# Editing a nanobody against a nuclear transport factor 2 family protein

The target was a nuclear transport factor 2 family protein from Gammaproteobacteria.

Target sequence: MEHTLIQAVIDAEQQLRSAMVCSNIETLHDLLADELIFINHLGHRVSKQEDIALHQSGLLSITSIALSGMQVHAYGDCGLVHVNADITANYQGAESNGCFAFSRVWLKKGQKVQVISAQSTPVVA

Starting nanobody, numbered sequentially along the chain: QLQLVESGGGLVQAGGSMRLSCAASRNIRNYVVGWHRQAPGKQRELVAKIVFSYSKYADSVKGRFTISRDNTKNTVYLQMNSLKVEDTAVYYCAASELNKTEEYWGQGTQVTVSS

Here is the predicted structure of the unmutated complex.
Amino acid sequence: MEHTLIQAVIDAEQQLRSAMVCSNIETLHDLLADELIFINHLGHRVSKQEDIALHQSGLLSITSIALSGMQVHAYGDCGLVHVNADITANYQGAESNGCFAFSRVWLKKGQKVQVISAQSTPVVA
Amino acid sequence: QLQLVESGGGLVQAGGSMRLSCAASRNIRNYVVGWHRQAPGKQRELVAKIVFSYSKYADSVKGRFTISRDNTKNTVYLQMNSLKVEDTAVYYCAASELNKTEEYWGQGTQVTVSS
């Protein structure tokens, strides 16, 4: 059961990466929980609705995400992910390139998992 | 059916300031709203865009123009400072609802910057 949850989270992380690069709104709606709070690399608190609006409007445009060092731990119905991401993006008209350390909490909701909390921290040097 | 009405345009000296308003016929909280401009003989270009509290600007106006919104008045503003002769154009307000493809446009307001 823990291995099934861990695999589901690993698969969902790949779907999330793809959806962010493609700005796939339908997939983002499926992967992000309605209660999501994402703290981005600038310390802004971003809701699911705001994150989707940033993708849809083009105010957030991600060209590439390269993931490395992913660790997934299961705690009951939650999967905790730590992963580094090398990102090329434009955010509100400014380049937002760099390496970021992500922490994400995925919650099992029936047959799927959704992100309920996420935070990114710039990796310096 | 969304209606947009621009106002606030006119004649201003270079270096001056002007504020444009885009009044919407209904609540625009869930709309992407943008200011565009078209100078004589040129194609229409994006000047600034806002959704919720997020915005972006054309490079030519960064640091000089500010887009903002007041959802209680269903209005989006464009504050234009340090105006240049090349800012002379008809300015249009445009809006599209999130998750929709239809785009609504105002009639435009003339801004003329004299040297």
């Amino acid at each position: 059961m823990e291995h099934t949850l861990i695999q589901a989270v690993i698969d969902a992380e790949q779907q999330l990466r793809s959806a962010m690069v493609c700005s796939n709104i339908e997939t983002l709606h499926d992967l992000l929980a309605d209660e999501l709070i994402f703290i981005n690399h600038l310390g802004h608190r971003v809701s699911k609705q705001e994150d989707i609006a940033l993708h849809q409007s083009g105010l957030l445009s991600i060209t590439s995400i390269a993931l490395s060092g992913m660790q997934v731990h299961a705690y009951g119905d939650c999967g905790l992910v730590h992963v580094n991401a090398d990102i090329t993006a434009n955010y509100q008209g400014a380049e937002s390139n760099g390496c970021f350390a992500f922490s994400r909490v995925w919650l099992k909701k029936g047959q799927k998992v959704q992100v309920i909390s996420a935070q990114s921290t710039p990796v310096v040097a | 059916q969304l209606q947009l009405v621009e106002s606030g345009g006119g004649l201003v000296q270079a270096g001056g300031s002007m504020r444009l308003s885009c009044a919407a016929s209904r609540n625009i909280r869930n709309y992407v709203v943008g200011w565009h401009r078209q100078a004589p003989g040129k194609q229409r270009e994006l000047v600034a865009k806002i959704v919720f509290s997020y915005s972006k600007y054309a490079d030519s106006v960064k640091g000089r123009f500010t887009i903002s919104r007041d959802n209680t008045k269903n209005t989006v503003y464009l504050q234009m400072n340090s105006l240049k002769v090349e800012d002379t154009a008809v300015y249009y307000c445009a809006a599209s609802e999130l998750n929709k493809t239809e785009e609504y446009w105002g009639q435009g307001t003339q801004v003329t910057v004299s040297s």

Every structure and every statement about binding here came from computation, not measurement.

## E97Y

The E97Y edit, in the nanobody's CDR3, was predicted to impair binding severely. The original glutamate had only grazed the target's Q56, and with tyrosine the nanobody could not be placed on the target with confidence. A bulky ring or the loss of a negative charge may have disturbed the loop, but so faint a contact did not explain the result. The starting sequence remained the working design.

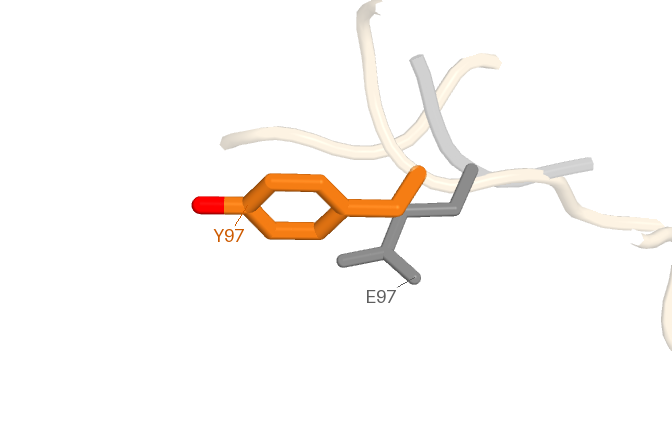
E97Y, with the old side chain in gray and the new one in orange; target residues, blue in these close-ups, were too distant to be drawn here. Throughout, dashed lines are the polar contacts of just the one model drawn; some don't hold up in repeat predictions, and the text doesn't count them.

## L98I/N99L

With two neighboring CDR3 edits, L98I/N99L, the nanobody was predicted to bind much more tightly. Its L98 had rested against the target's A53 and Q56, whereas I98 lay against I52 and A53. At position 99, asparagine had offered only a backbone hydrogen bond to the target's Q56. Leucine kept that bond and also reached the target's I25, H29 and I52, while the nanobody's K100 gained a backbone hydrogen bond to Q56.

Covering this largely nonpolar, helical patch with leucine was a plausible source of the gain, although the two edits were not separated. Both entered the working design.

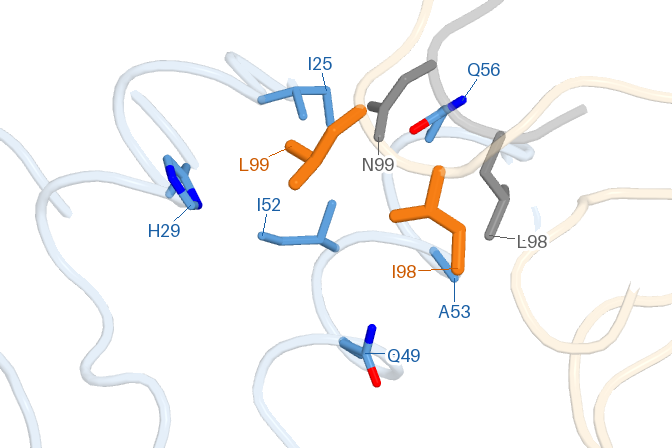
L98I and N99L, with target residues I25, H29, Q49, I52, A53 and Q56.

## N30Q

In CDR1, N30Q left predicted binding about the same. N30 had formed a hydrogen bond with the target's Q49 in the starting model, but in the working design it only brushed that residue. Glutamine, which carries the same amide on a longer chain, did no more. The edit was not kept.

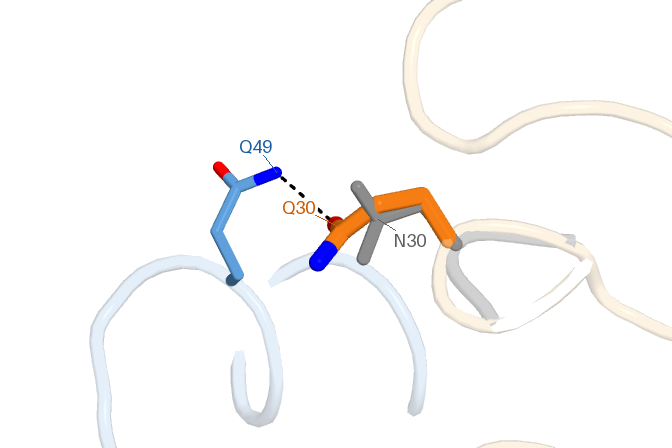
N30Q beside the target's Q49.

## Y54S/L99S

A design with serines in CDR2 and CDR3, Y54S/L99S, was predicted to bind far more weakly. The nanobody's Y54 had lain against the target's E50, L54 and Q92, and its L99 had covered the patch formed by I25, H29 and I52. Serine is too small to fill either space, so two separate areas of packing probably suffered at once. There was no reliable model of the new complex to confirm this, and both edits were dropped.

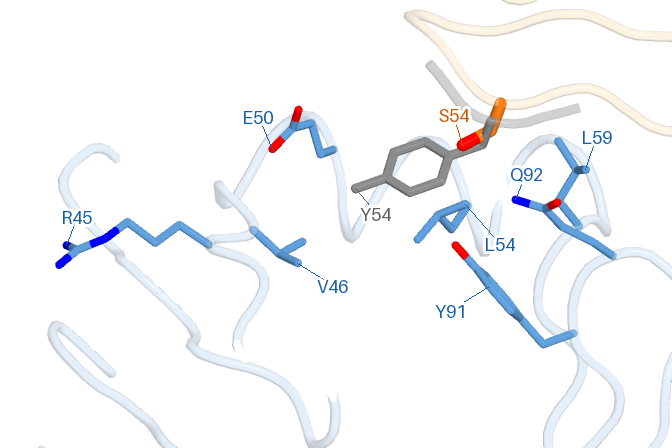
Y54S, with nearby target residues including E50, L54, L59, Y91 and Q92.

## S96Q

S96Q, in CDR3, was predicted to improve binding. Serine and glutamine each made only marginal contact with the target's Q56, so the contacts did not account for the gain. The longer polar side chain might have influenced the shape of the loop. Q96 joined I98 and L99 in the working design.

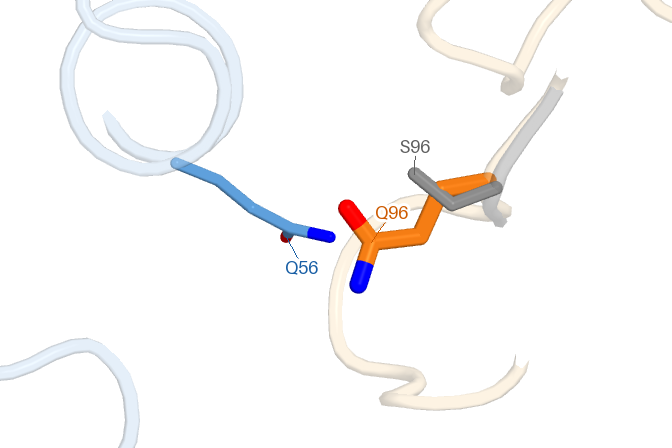
S96Q near the target's Q56.

## S55T/L99S

Pairing a CDR2 edit with one in CDR3, S55T/L99S was predicted to impair binding greatly. The backbone of the nanobody's S55 had been hydrogen-bonded to the target's Q92, but T55 only skimmed L59 and Q92. S99 retained the backbone bond to the target's Q56 while losing leucine's contacts with I25, H29 and I52. Uncovering that patch seemed a likely cost, though this design alone could not divide the loss between the edits. Neither was carried forward.

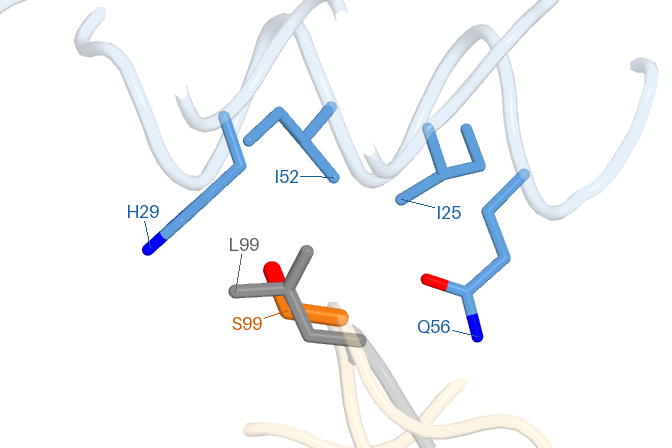
L99S, with the target's I25, H29, I52 and Q56.

## K56M/L99G

The K56M/L99G design was predicted to bind more weakly. In CDR2, K56 had leaned on the target's loop residues L59 and Q92, and the uncharged methionine kept only L59. In CDR3, G99 still made the hydrogen bond to the target's Q56, which needs only a backbone, but had no side chain to lay against I25, H29 and I52. Either loss of packing could have contributed. The working design stayed as it was.

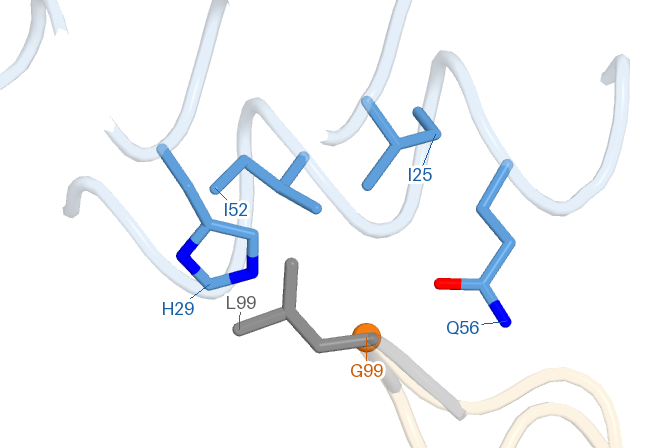
L99G, shown with target residues I25, H29, I52 and Q56.

## V51I/Y54R

Two CDR2 edits, V51I/Y54R, were predicted to impair binding sharply. The nanobody's V51 had sat against the target's A53, and its Y54 against E50, L54 and Q92. The edited design gave no dependable binding arrangement. Isoleucine may have crowded the target's helix, or flexible, charged arginine may have been a poor substitute for an aromatic ring, even with the acidic E50 nearby. Both edits were set aside.

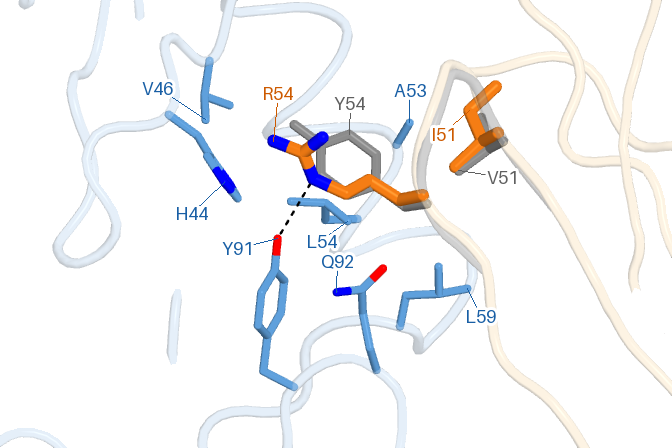
V51I and Y54R, with target residues including A53, L54, L59, Y91 and Q92.

## N30S/L99I

With N30S/L99I, the nanobody was predicted to bind much more weakly. In CDR1, serine gave up N30's faint contact with the target's Q49. In CDR3, I99 still met the target's H29 and I52 and kept the backbone bond to Q56, but it no longer reached I25.

Isoleucine is about as hydrophobic as leucine but branches closer to the backbone, so this site may be sensitive to shape. Still, the contact changes were modest for so large a drop, and N30S could have shared in it. The pair was not kept.

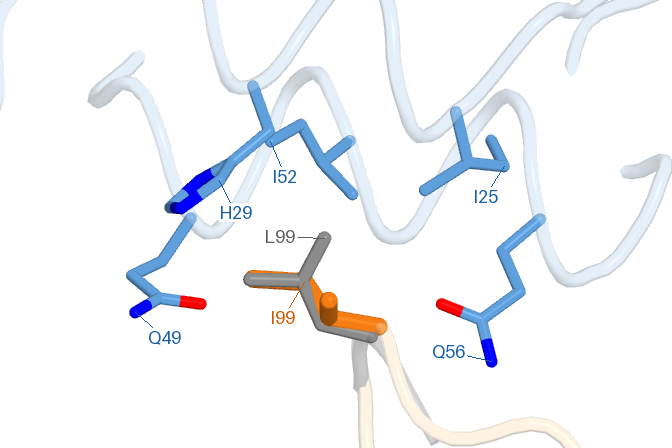
L99I among the target's I25, H29, Q49, I52 and Q56.

## R29E

Reversing a charge in CDR1 with R29E made no appreciable difference to predicted binding. Neither arginine nor glutamate held a consistent contact with the target, which probably explained why such a drastic chemical change was tolerated. The working design retained R29.

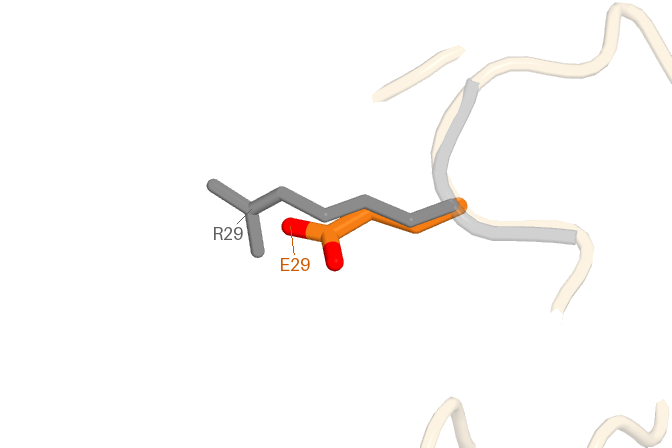
R29E, with no target residue close enough to be drawn.

## S55T

On its own, S55T was predicted to leave binding essentially unchanged. This time threonine preserved the CDR2 backbone hydrogen bond to the target's Q92, although the nanobody's I98 slipped out of contact with the target's I52. The result pointed to L99S as the main liability in the earlier S55T/L99S design. Serine stayed at position 55.

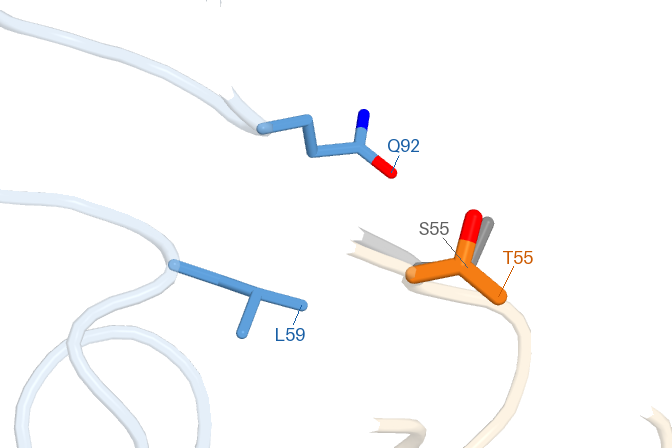
S55T beside the target's L59 and Q92.

## S53N/I98F

S53N/I98F was predicted to impair binding by a wide margin. In CDR2, S53 had made only glancing contact with the target's Q92, while I98 in CDR3 had fitted against the target's I52 and A53. The new complex was too uncertain for its contacts to be read. A phenylalanine ring may have been too large for the space beside that helix, but an effect of S53N could not be excluded. Both edits were discarded.

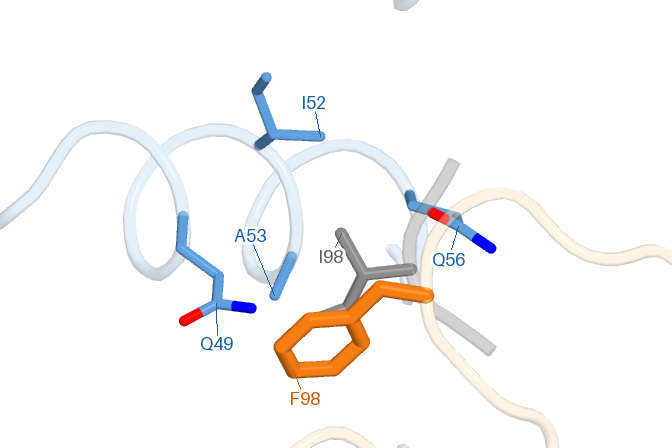
I98F, with target residues Q49, I52, A53 and Q56.

## V32I/T101K

The design carrying V32I/T101K was predicted to bind more tightly. In CDR1, V32 had touched the target's S57, and isoleucine, one carbon larger, extended that contact to Q56. In CDR3, T101 had lacked a regular partner, whereas K101 came just within reach of the target's E26. Fuller packing against the helix, a weak attraction between opposite charges, or both could have helped. The two edits entered the working design together.

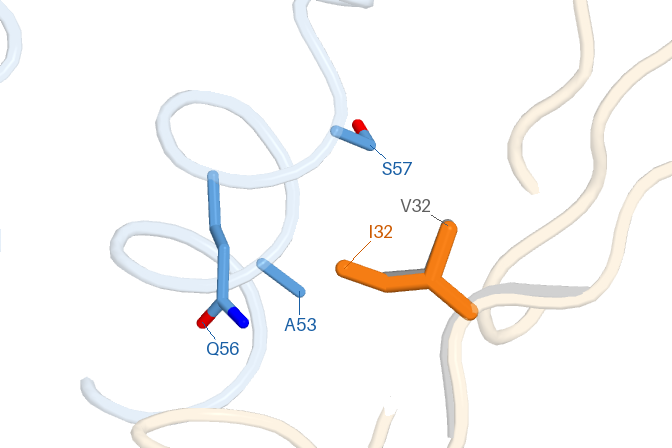
V32I, with the target's A53, Q56 and S57.

## I98V/L99G

Shrinking two CDR3 side chains with I98V/L99G was predicted to impair binding. In the updated working design, I98 rested only on the target's A53, and V98 met both I52 and A53. G99 again kept its backbone bond to the target's Q56 and lost I25, H29 and I52.

Elsewhere, the nanobody's Q96 gained a hydrogen bond to the target's Q56, while its Y54 lost one that it had made to E50 in the working design. The new contacts apparently did not make up for the missing ones, and the edits were not adopted.

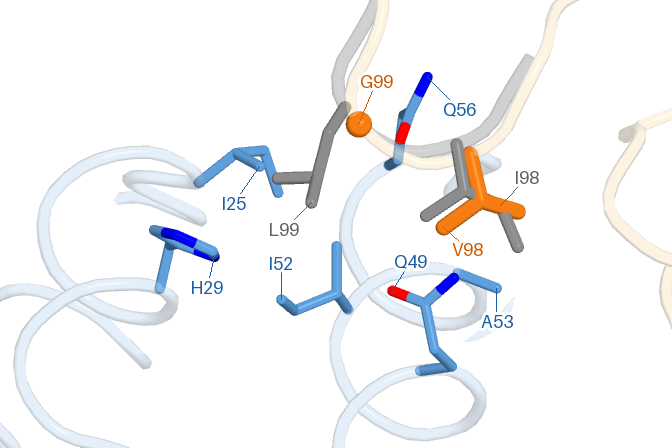
I98V and L99G, with target residues I25, H29, Q49, I52, A53 and Q56.

## I98V

With I98V alone, the nanobody was predicted to bind about as tightly as the working design. Valine sat against the target's A53 as isoleucine had, suggesting that a smaller branched side chain sufficed. The hydrogen bond from the nanobody's Y54 to the target's E50 disappeared here too, at no evident cost. That left L99G as the likely cause of the preceding loss. I98 was retained.

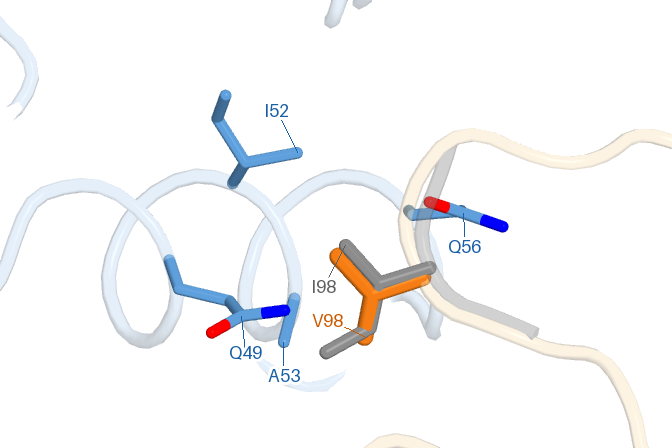
I98V near the target's Q49, I52, A53 and Q56.

## Y54T

The single CDR2 edit Y54T gave a design predicted to bind more weakly. Tyrosine had packed against the target's E50, L54 and Q92 and formed a hydrogen bond with E50. Threonine lost E50 entirely and settled among the target's L54, L59, Y91 and Q92. It still had neighbors, but its short side chain probably could not replace the broad surface of an aromatic ring. The working design kept Y54.

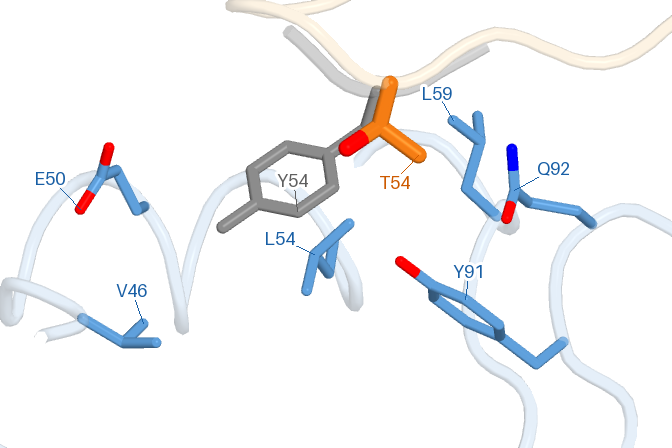
Y54T, with the target's V46, E50, L54, L59, Y91 and Q92.

## Y54F

Removing just the tyrosine hydroxyl with Y54F was predicted neither to improve nor to impair binding noticeably. Phenylalanine could not form the hydrogen bond to the target's E50, yet it preserved the packing against E50, L54 and Q92. Set beside Y54T, this suggested that the ring mattered more than the hydrogen bond. The edit was not carried forward.

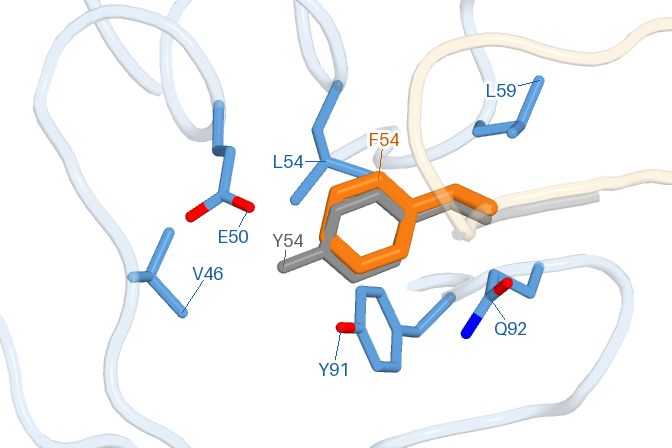
Y54F among target residues V46, E50, L54, L59, Y91 and Q92.

## S55V

Predicted binding held roughly steady with S55V. Valine made the same hydrogen bond to the target's Q92 as serine had. Because the bond came from the CDR2 backbone, it needed no side-chain hydroxyl, which would explain why serine, threonine and valine fared alike when nothing else was edited. S55 stayed in place.

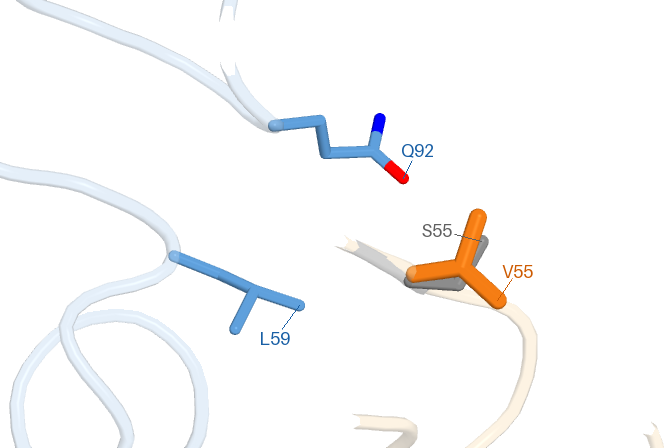
S55V next to the target's L59 and Q92.

## The final design: V32I/S96Q/L98I/N99L/T101K

The best design in the series carried V32I/S96Q/L98I/N99L/T101K. It was predicted to bind much more tightly than the starting nanobody, and its interface was modelled with confidence.

Final sequence: QLQLVESGGGLVQAGGSMRLSCAASRNIRNYIVGWHRQAPGKQRELVAKIVFSYSKYADSVKGRFTISRDNTKNTVYLQMNSLKVEDTAVYYCAAQEILKKEEYWGQGTQVTVSS

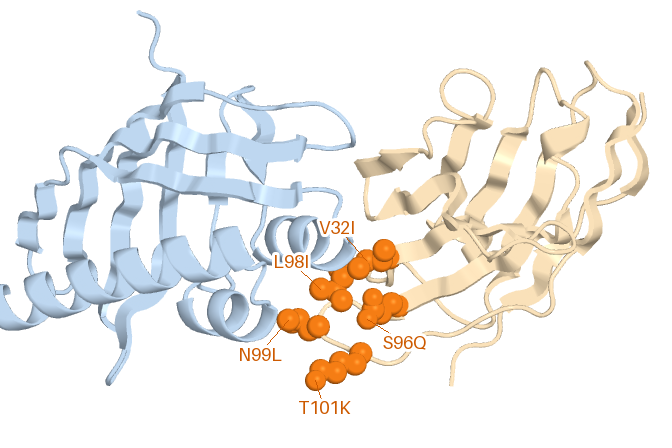
The whole final complex, with the target in pale blue, the nanobody in pale orange and the side chains that differ from the start as orange spheres.

## What the predictions favored

The predictions favored well-fitted nonpolar side chains against the target's helices. Leucine was the preferred residue at nanobody position 99, where it covered the target's I25, H29 and I52. Position 98 suited a compact branched residue, isoleucine or valine, against the target's A53. The backbones of the nanobody's E97, L99 and K100 all formed hydrogen bonds to the target's Q56. Glutamine was favored at nanobody position 96 for no clear structural reason, and I32, lying against the target's Q56 and S57, was favored jointly with K101.

In CDR2, position 54 called for an aromatic ring, tyrosine or phenylalanine, against the target's E50, L54 and Q92. Position 55 accepted serine, threonine or valine while its backbone bonded to Q92. The nanobody's V51 and F52 packed along the helix around the target's A53, and its K49 and K56 met the target's L59, with K49 also bonding to the backbone of S57. None of these last positions was edited alone.

The clearest things to avoid were serine or glycine at nanobody position 99, threonine at 54 and tyrosine at 97. Designs containing L99I, I98F, Y54S or Y54R were also predicted to bind far more weakly, although each carried a second edit that may have contributed.